# Recognizing an Acid-Rimmed Hydrophobic Surface with a Nanobody

A surface that mixes hydrophobic and charged side chains poses a double problem: a binder must cover the nonpolar groups while compensating any polar groups it takes out of water. The putative addiction module antidote protein from Pseudomonadota presents such a surface, with aromatic and aliphatic residues lying among glutamates and arginines on its helices and adjoining loops. All structures and outcomes described here are predictions from a structural model, plausible but not verified by experiment.

Target sequence: MKKEKFSRLDPAEFLETEEEMRLYLQITLEENGIKSFQRALGTVARARGMNELAEKTGLGRQNLYKALTEEANPKIETISKVVEALGMKLTVSA

Starting nanobody (VHH): QVQLQESGGGLVQAGGSLRLSCAASGSTSSIFEMGWYRQAPGKEREFVAGINRVGRTYYADSVKGRFTISRDNDTVYLQMNSLKPEDTAVYYCAALVVTLTGDDDFVKYWGQGTQVTVSS

Predicted starting complex, target first:
């Protein structure tokens, strides 16, 4: 079975509702770990609207772009603010 | 990683119905959306219908009102009613899987396909 990139579809077409964004983030964190989750937050932020997210978090757009990459080391408080601005909560479960 | 197995294809007269099934196995927790594409001889593969894990459905204009996609856990069904000769094609199940390798947010896996033939 061959993998094939879905190159003609904009990721934003799959991430239109908050429920879809939450599912994407949840799968990413569970399957690919925290650094992948950081990048996925960036994907969701761009799909939702970076200006709106910057206003809600109180962070500059440039700071958000830099913070939401796999290579970044943002504070957990920064991640928490982004998650809450997206209408979600960080939780732990067994 | 993800394996897809289609079933339910066959020969049917125009106006008839068929129900396709696609069972996913392997790393199915990463699946964001499943759906169907089709390819007629000499044509490019085209989207038919899709359903994501939160229940939102999508249909190509050519099948709206005639085809219904549904999902039960890791199995997706395509109910095809009022079939036309133009629906004749190999139908492929596809799964859109969350990935974070390289620049891609998603990768697509394909089944082997199942033939649907609609006769006049």
């Amino acid at each position: 079975m061959k993998k094939e990139k879905f190159s003609r579809l904009d990721p934003a077409e799959f991430l239109e509702t908050e429920e879809e964004m939450r599912l994407y983030l949840q799968i990413t964190l569970e399957e690919n770990g925290i650094k992948s989750f950081q990048r996925a937050l960036g994907t969701v932020a761009r799909a939702r609207g970076m200006n709106e997210l910057a206003e809600k978090t109180g962070l500059g757009r440039q700071n958000l772009y830099k913070a939401l990459t796999e290579e970044a080391n943002p504070k957990i408080e920064t991640i928490s603010k982004v998650v809450e601005a997206l209408g979600m909560k960080l939780t732990v479960s067994a | 990683q993800v394996q897809l197995q289609e079933s339910g294809g066959g020969l049917v007269q125009a106006g008839g119905s068929l129900r396709l099934s696609c069972a996913a196995s392997g790393s199915t927790s990463s699946i964001f959306e499943m759906g169907w594409y089709r390819q007629a001889p000499g044509k490019e593969r085209e989207f038919v219908a899709g359903i994501n894990r939160v229940g939102r459905t999508y249909y190509a204009d050519s099948v709206k009102g005639r085809f219904t996609i549904s999902r039960d856990n890791d199995t997706v069904y395509l109910q095809m009613n009022s079939l036309k000769p133009e629906d004749t094609a190999v139908y492929y199940c596809a799964a859109l899987v969350v990935t974070l390798t390289g620049d891609d947010d998603f990768v697509k896996y394909w089944g082997q396909g199942t033939q649907v033939t609609v006769s006049s």

Residues are numbered sequentially along each chain, not by an antibody scheme.

The starting binder uses all three complementarity-determining loops. In CDR1, Phe32 lies among target Phe14, Leu15, Glu20, Leu23 and Tyr24. In CDR2, Asn52 hydrogen-bonds to target Glu20, and Arg56 forms salt bridges with target Glu16 and Glu20. In CDR3, Asp105 pairs with target Arg39, while Phe106 rests against target Phe14 and Tyr24. Each trial mutates the current lead, the best design up to that point, and is compared with it.

## CDR3 and the target's helical face

Trial 1 combines Leu100Phe, Asp104Ser, Asp105Glu and Lys108Asp. The predicted effect on binding is neutral, and the current lead stands. In a shifted pose, Phe100 adds contact and a backbone hydrogen bond with target Asn32, while Glu105 preserves the aspartate's bonds to target Tyr24, Arg39 and Thr43. Binder positions 104 and 108, however, give up backbone bonds to target Arg39 and Glu4, respectively. Gains and losses may cancel.

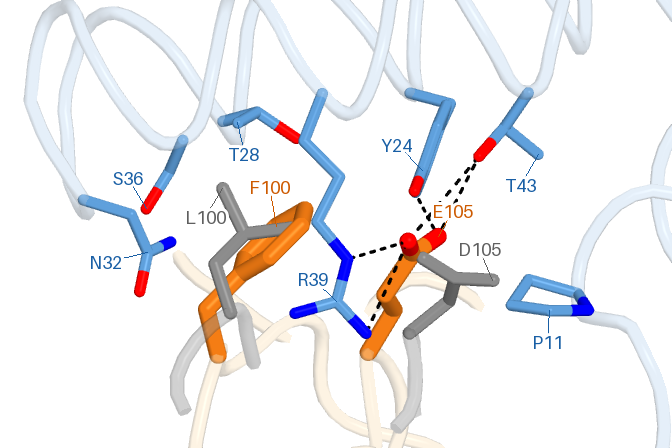
Leu100Phe and Asp105Glu, with old side chains gray and new ones orange, near target Tyr24, Asn32, Arg39 and Thr43 in blue. The close-ups each come from a single predicted structure, whose polar contacts are dashed; the text goes by what most predictions agree on, which may be fewer bonds.

Trial 2 introduces Val98Pro, Asp104Lys, Phe106Ser and Tyr109Trp. Computed binding is weaker, and the set is dropped. No reliable bound structure emerges, so only the old contacts offer clues: Val98 lies against target Tyr24 and Ile27, and Phe106 against target Phe14 and Tyr24. Serine would remove aromatic cover and proline could distort the loop, but neither mutation is tested alone.

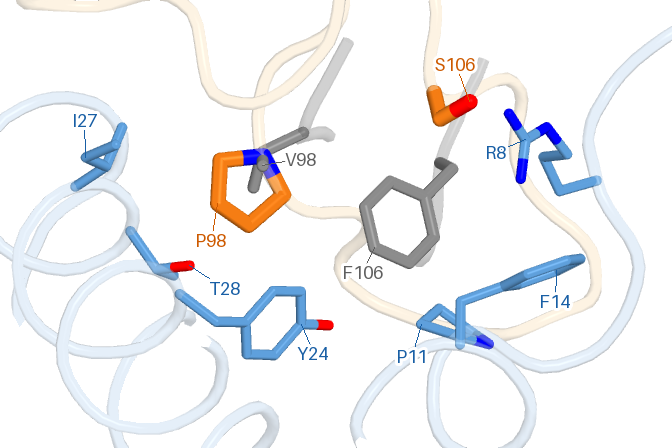
Val98Pro and Phe106Ser with target Pro11, Phe14, Tyr24 and Ile27.

Trial 3 pairs Leu100Phe with Asp104Ser. The binder's modelled hold is neither tighter nor looser, and neither mutation is kept. The phenyl ring trades leucine's contact with target Arg39 for one with Asn32. Ser104 loses touch with target Lys5 but retains the backbone hydrogen bond to Arg39, which needs no acidic side chain.

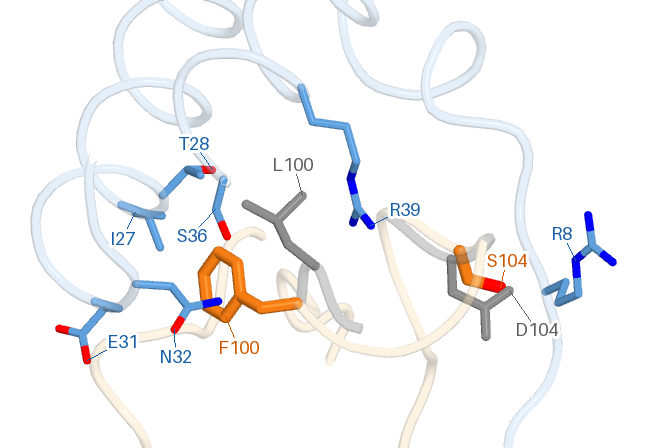
Leu100Phe and Asp104Ser with target Thr28, Asn32, Ser36 and Arg39.

In trial 4, Leu100Val and Val107Ile are predicted to be inconsequential for binding, so the current lead remains. The shorter Val100 meets target Asn32 instead of Thr28, Ser36 and Arg39, while binder Val98 picks up target Thr28, perhaps in compensation. Binder position 107 only grazes the target with either side chain.

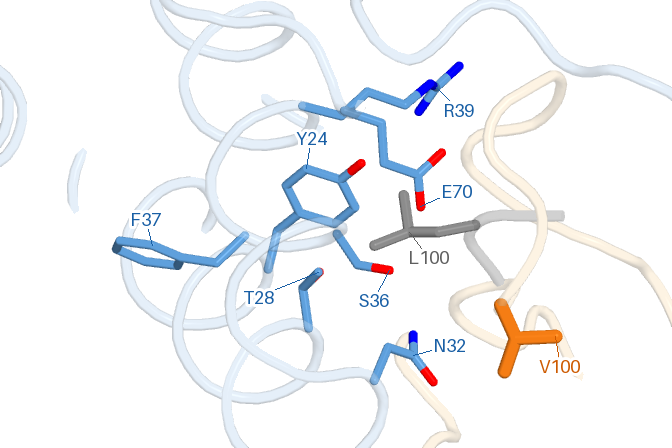
Leu100Val with target Thr28, Asn32, Ser36 and Arg39.

## The rim of the interface

Trial 5 makes Tyr58Lys and Leu100Phe. Modelling suggests that the binder gains affinity, and this design becomes the current lead. Where Tyr58 merely brushes target Glu13 and Glu20, Lys58 hydrogen-bonds to the Glu13 backbone and brings positive charge to an acidic region. Phe100 lies against target Thr28, Glu31 and Asn32. Because the earlier sets containing Leu100Phe are neutral, lysine is the likelier source of the gain, although it is not isolated.

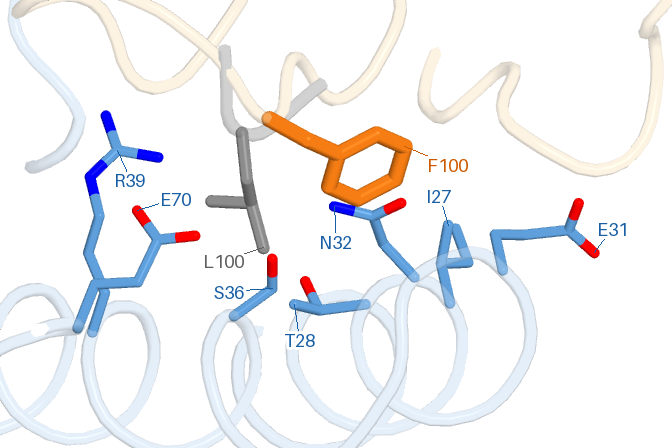
Leu100Phe with target Thr28, Glu31 and Asn32.

In trial 6, Ser29Ala and Asp104Glu are predicted to leave binding unchanged against the current lead, and are not retained. Ala29 replaces a hydrogen bond to target Glu31 with simple contact. Glu104 keeps the backbone bond to target Arg39 and reaches Lys5. The serine's bond may be worth little, as is common where water can substitute, or the new contact may offset its loss.

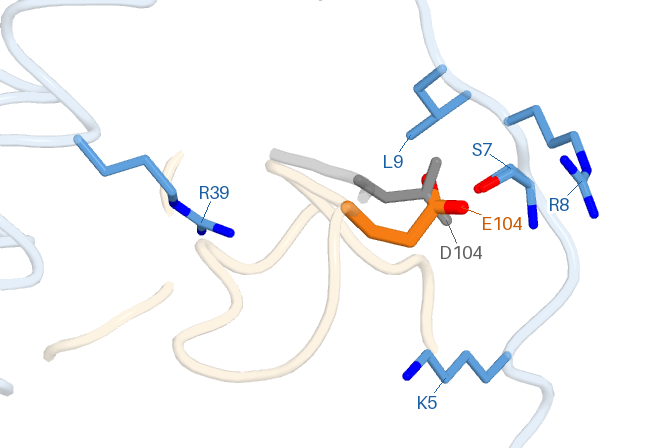
Asp104Glu with target Lys5, Arg8 and Arg39.

Trial 7 tests Val107Thr and Lys108Thr. Their computed effect is neutral, and the current lead stays. Val107 rests on target Phe6 and Lys108 skims Phe6 and Leu9, whereas neither threonine holds a lasting contact. New contacts elsewhere in CDR3, with target Tyr24, Thr28 and Arg39, may make up the difference.

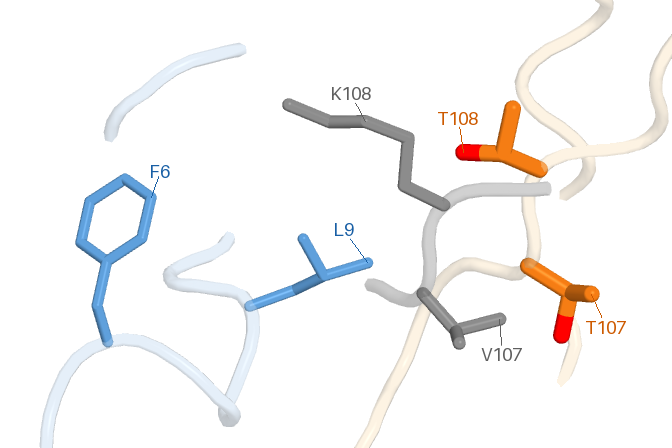
Val107Thr and Lys108Thr with target Phe6 and Leu9.

## The hydrophobic patch and its charged neighbours

Trial 8 brings together Asn52Arg, Arg53Glu, Val54Phe and Thr101Ile. Computed binding is far weaker, and all are discarded. The variant cannot be placed on the target with confidence. In the current lead, Asn52 bonds to target Glu20, Arg53 and Val54 lie against target Leu23, and Thr101 has no stable partner. Bulkier residues at 52 and 54 might crowd CDR2, and Glu53 could be repelled by the target's nearby glutamates.

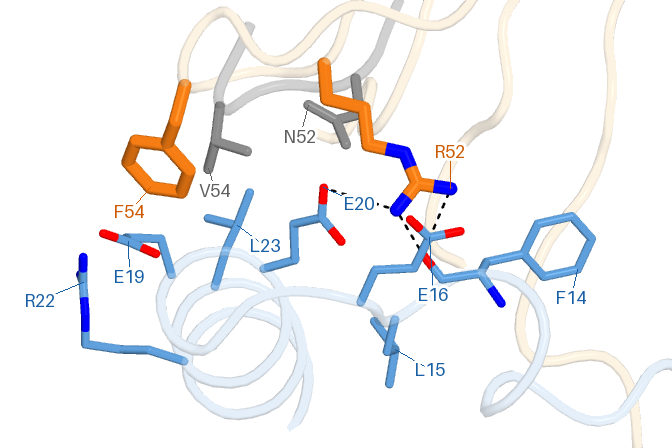
Asn52Arg and Val54Phe with target Glu19, Glu20 and Leu23.

Trial 9 consists of Phe32Leu, Arg53Gln, Phe100Trp and Asp104Gly. The predicted hold is far looser, and the current lead is kept. With no dependable model of the complex, the cause is uncertain. Leucine may fail to fill the space that Phe32 occupies among target Phe14, Leu15, Leu23 and Tyr24, or tryptophan may fit poorly beside target Thr28 and Asn32.

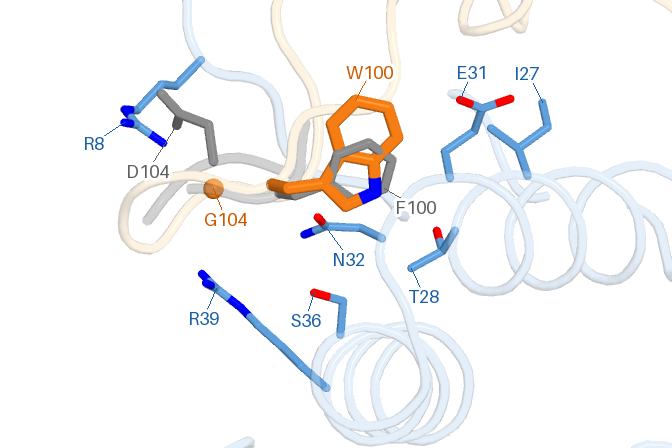
Phe100Trp and Asp104Gly with target Thr28, Glu31, Asn32 and Arg39.

In trial 10, Phe32Val and Phe100Leu are predicted to be very harmful to binding and are rejected. Again no bound arrangement is convincing. Leu100 simply restores the starting residue, which fits against target Thr28, Ser36 and Arg39 in the original design. Suspicion therefore falls on Val32, whose short, branched side chain is unlikely to span the patch between target Phe14 and Tyr24.

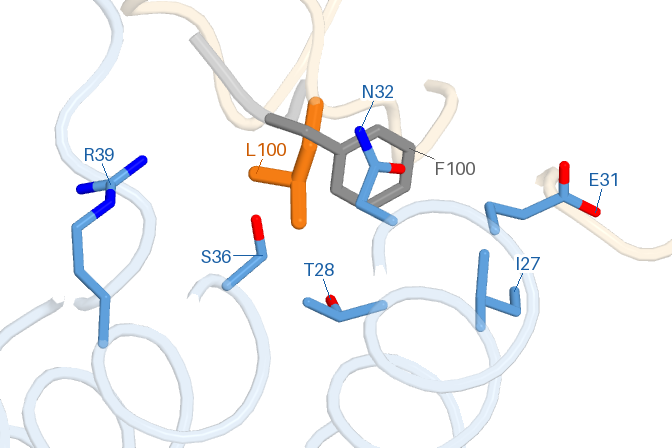
Phe100Leu with target Thr28, Asn32, Ser36 and Arg39.

Trial 11 applies Arg53Tyr, Asp105Ser, Phe106Tyr and Val107Ile. Modelling suggests that the binder loses affinity, and the set is left behind. Ser105 lacks the aspartate's salt bridge to target Arg39 and hydrogen bond to Thr43. Tyr106 leaves target Pro11 and Tyr24 for Phe6 and Leu9, and Ile107 moves to target Lys3 and Lys5. Although Tyr53 bonds to the target's Glu20 backbone, binder Phe32 loses contact with Glu20 and Leu23. Contacts along the target's N-terminal segment appear to be a poor exchange for those on its helices.

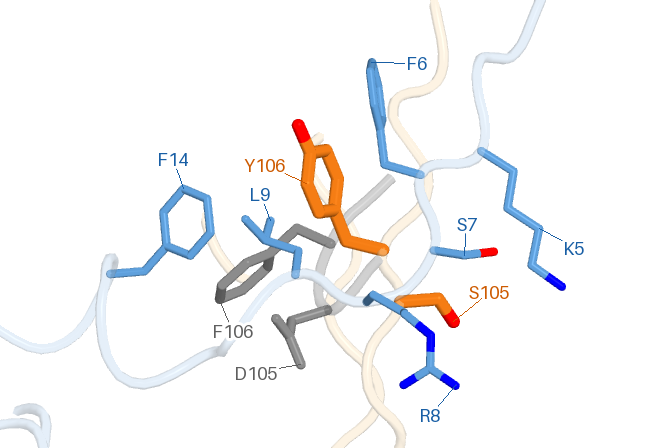
Phe106Tyr and Asp105Ser, with the old binder laid onto the new pose, near target Phe6, Leu9 and Phe14.

In trial 12, Arg56Tyr and Phe106Tyr are predicted to give a far poorer binder than the current lead, which stays in place. No trustworthy pose is available. Tyr56 cannot reproduce arginine's salt bridges to target Glu16 and Glu20, and Tyr106 would add a hydroxyl to the largely nonpolar setting of target Pro11, Phe14 and Tyr24. Either or both could account for the loss.

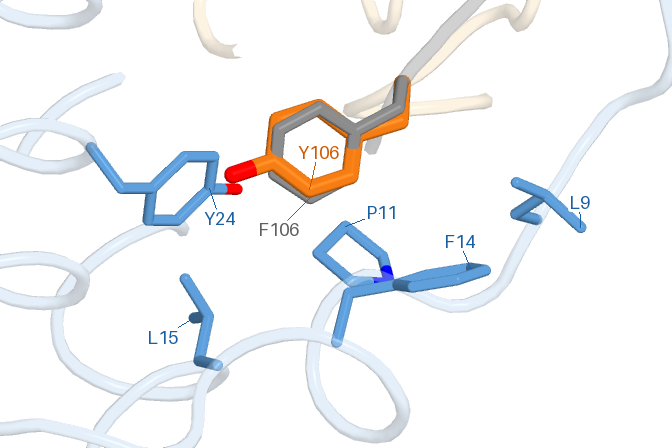
Phe106Tyr with target Pro11, Phe14, Leu15 and Tyr24.

## CDR3 between target Arg39 and the N-terminal segment

Trial 13 combines Glu33Ala, Thr99Ser, Asp105Glu and Lys108Asn. The predicted effect is favorable, and all four pass into the current lead. Ala33 settles against target Phe14, which the glutamate hardly reaches, and removes a charge near an acidic surface. Glu105 keeps the links to target Arg39 and Thr43 and adds a hydrogen bond to Tyr24. Ser99, like the threonine, makes only glancing contact.

The pose also shifts. Asn108 bonds to the backbone of target Leu9, and binder framework residue Tyr37 bonds to the backbones of target Arg8 and Leu9. Satisfying these exposed peptide groups plausibly helps, but no single mutation can be credited, and Asp105Glu also belongs to the neutral set in trial 1.

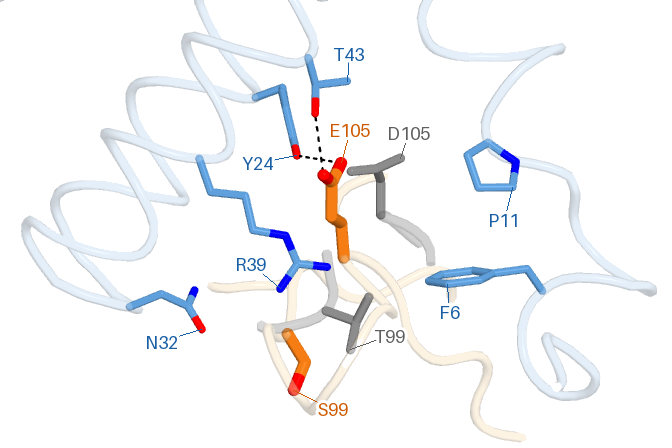
Asp105Glu and Thr99Ser with target Tyr24, Asn32, Arg39 and Thr43.

Trial 14 introduces Arg53Gly and Asp103Arg. Computed binding is tighter, and both join the current lead. The contacts do not explain why: Gly53 gives up most of the contact with target Leu23, and Arg103 makes the same backbone hydrogen bond to target Arg39 as the aspartate. Altered loop conformation or longer-range electrostatics may be involved.

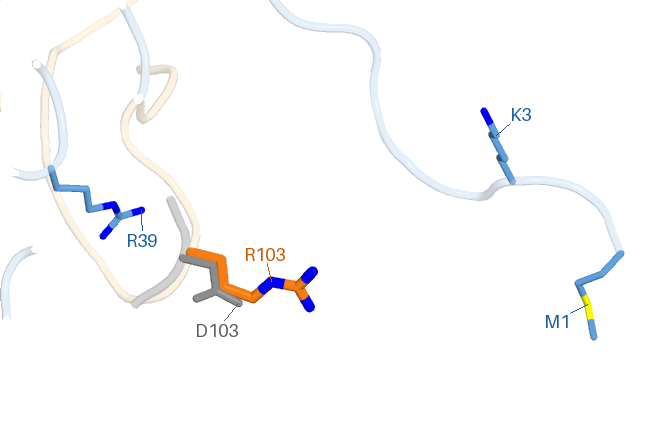
Asp103Arg with target Met1, Lys3 and Arg39.

Trial 15 pairs Asp104Ser with Val107Lys. The expected hold is neither tighter nor looser, so the current lead is unchanged. Binder residue 104 only skirts target Arg39 before and after, and residue 107 has no persistent partner in either form. Such marginal involvement probably explains why both tolerate a change of charge.

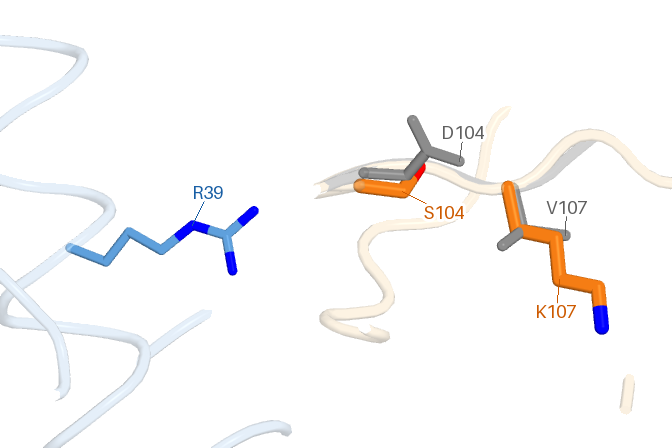
Asp104Ser and Val107Lys with target Arg39.

## CDR1 and CDR2 around target Phe14 and Glu20

In trial 16, Phe32Tyr, Asn52Tyr, Phe100Thr and Asn108Gly are predicted to be severely harmful and are set aside. Tyr32 gains a hydrogen bond to the backbone of target Phe14 but loses contact with Tyr24. Tyr52 forfeits the asparagine's bonds to that backbone and to target Glu20. Thr100 touches only target Asn32, where phenylalanine stretches from Tyr24 to Arg39, and Gly108 loses the bond to target Leu9. The damage may well be shared among these sites.

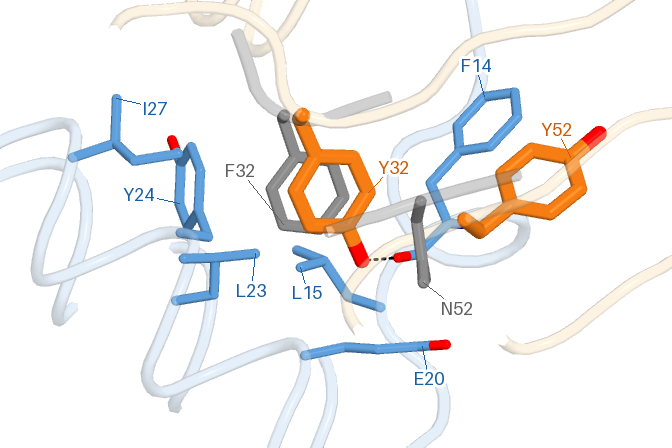
Phe32Tyr and Asn52Tyr with target Phe14, Glu20 and Tyr24.

Trial 17 makes Phe32Leu and Asn52Asp. Modelling suggests a large loss of affinity, and neither is adopted. Leu32 still meets target Leu23 and Tyr24 but no longer reaches Phe14, Leu15 or Glu20. Asp52 loses the amide's hydrogen bonds and sets a negative charge beside target Glu20. Although almost the same shape as asparagine, a charged aspartate side chain cannot donate hydrogen bonds, which probably makes it a poor match here.

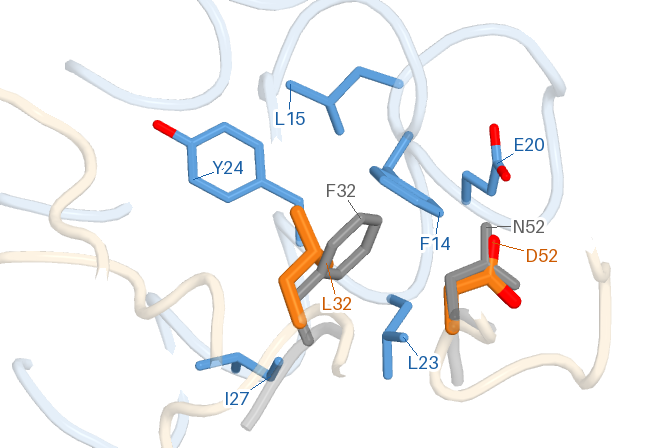
Phe32Leu and Asn52Asp with target Phe14, Leu15, Glu20 and Leu23.

In trial 18, Ile31Tyr and Phe32Leu are predicted to yield a much poorer binder, and the current lead is retained. Ile31 makes only a fleeting approach to target Ile27, and Tyr31 finds no regular partner. Leu32 keeps target Leu15 and Tyr24 but loses Phe14, Glu20 and Leu23. Since position 31 has so little contact to lose, the missing ring at 32 is the likelier cause.

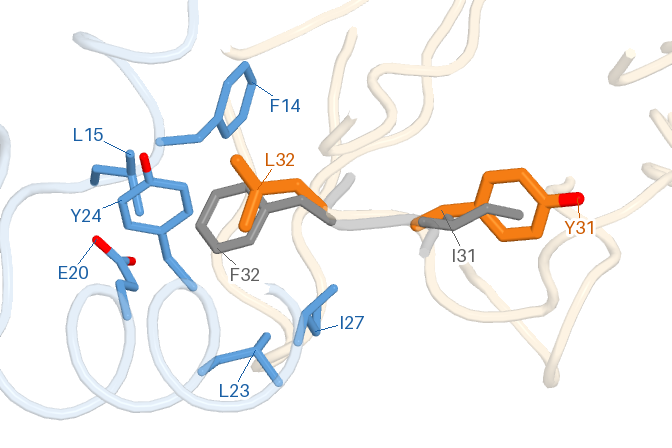
Phe32Leu and Ile31Tyr with target Phe14, Leu23, Tyr24 and Ile27.

## The interface as a whole

The best design overall comes from trial 14 and carries Glu33Ala, Arg53Gly, Tyr58Lys, Thr99Ser, Leu100Phe, Asp103Arg, Asp105Glu and Lys108Asn. It is predicted to bind far better than the starting nanobody, with moderate confidence in the modelled interface.

Final sequence: QVQLQESGGGLVQAGGSLRLSCAASGSTSSIFAMGWYRQAPGKEREFVAGINGVGRTKYADSVKGRFTISRDNDTVYLQMNSLKPEDTAVYYCAALVVSFTGRDEFVNYWGQGTQVTVSS

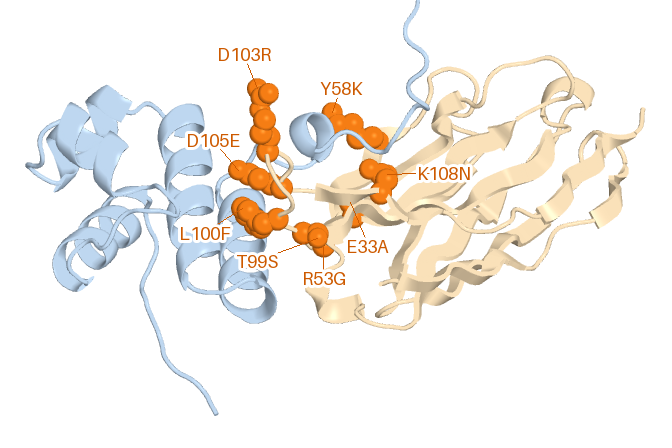
The whole final complex, with the target pale blue, the binder pale orange and side chains that differ from the start as orange spheres.

The predictions favor a binder that covers the target's hydrophobic patch with phenyl rings. Binder Phe32 spans target Phe14, Leu15, Leu23 and Tyr24, and every variant with leucine, valine or tyrosine there fares far worse. Binder Phe106 covers target Pro11, Leu15 and Tyr24, and variants with serine or tyrosine also lose ground. All these substitutions come with other mutations, so the preferences are inferred from a recurring pattern.

Around the rings, the predictions favor matched polar groups. The target's Glu13, Glu16 and Glu20 suit a compact hydrogen-bond donor at binder position 52 and positive charges at 56 and 58. Target Arg39, Thr43 and Tyr24 suit a carboxylate at binder position 105, whether aspartate or glutamate. The target backbone around Leu9 finds partners in binder Tyr37 and Asn108, and a small Ala33 fits beside target Phe14. Binder position 100 accepts several hydrophobic residues in the early designs, while 104 and 107 tolerate varied chemistry.

The changes to avoid, on this computed evidence, are shrinking or hydroxylating the binder's rings at 32 and 106, placing bulk or negative charge at 52, and removing the salt-bridging charges at 56 and 105.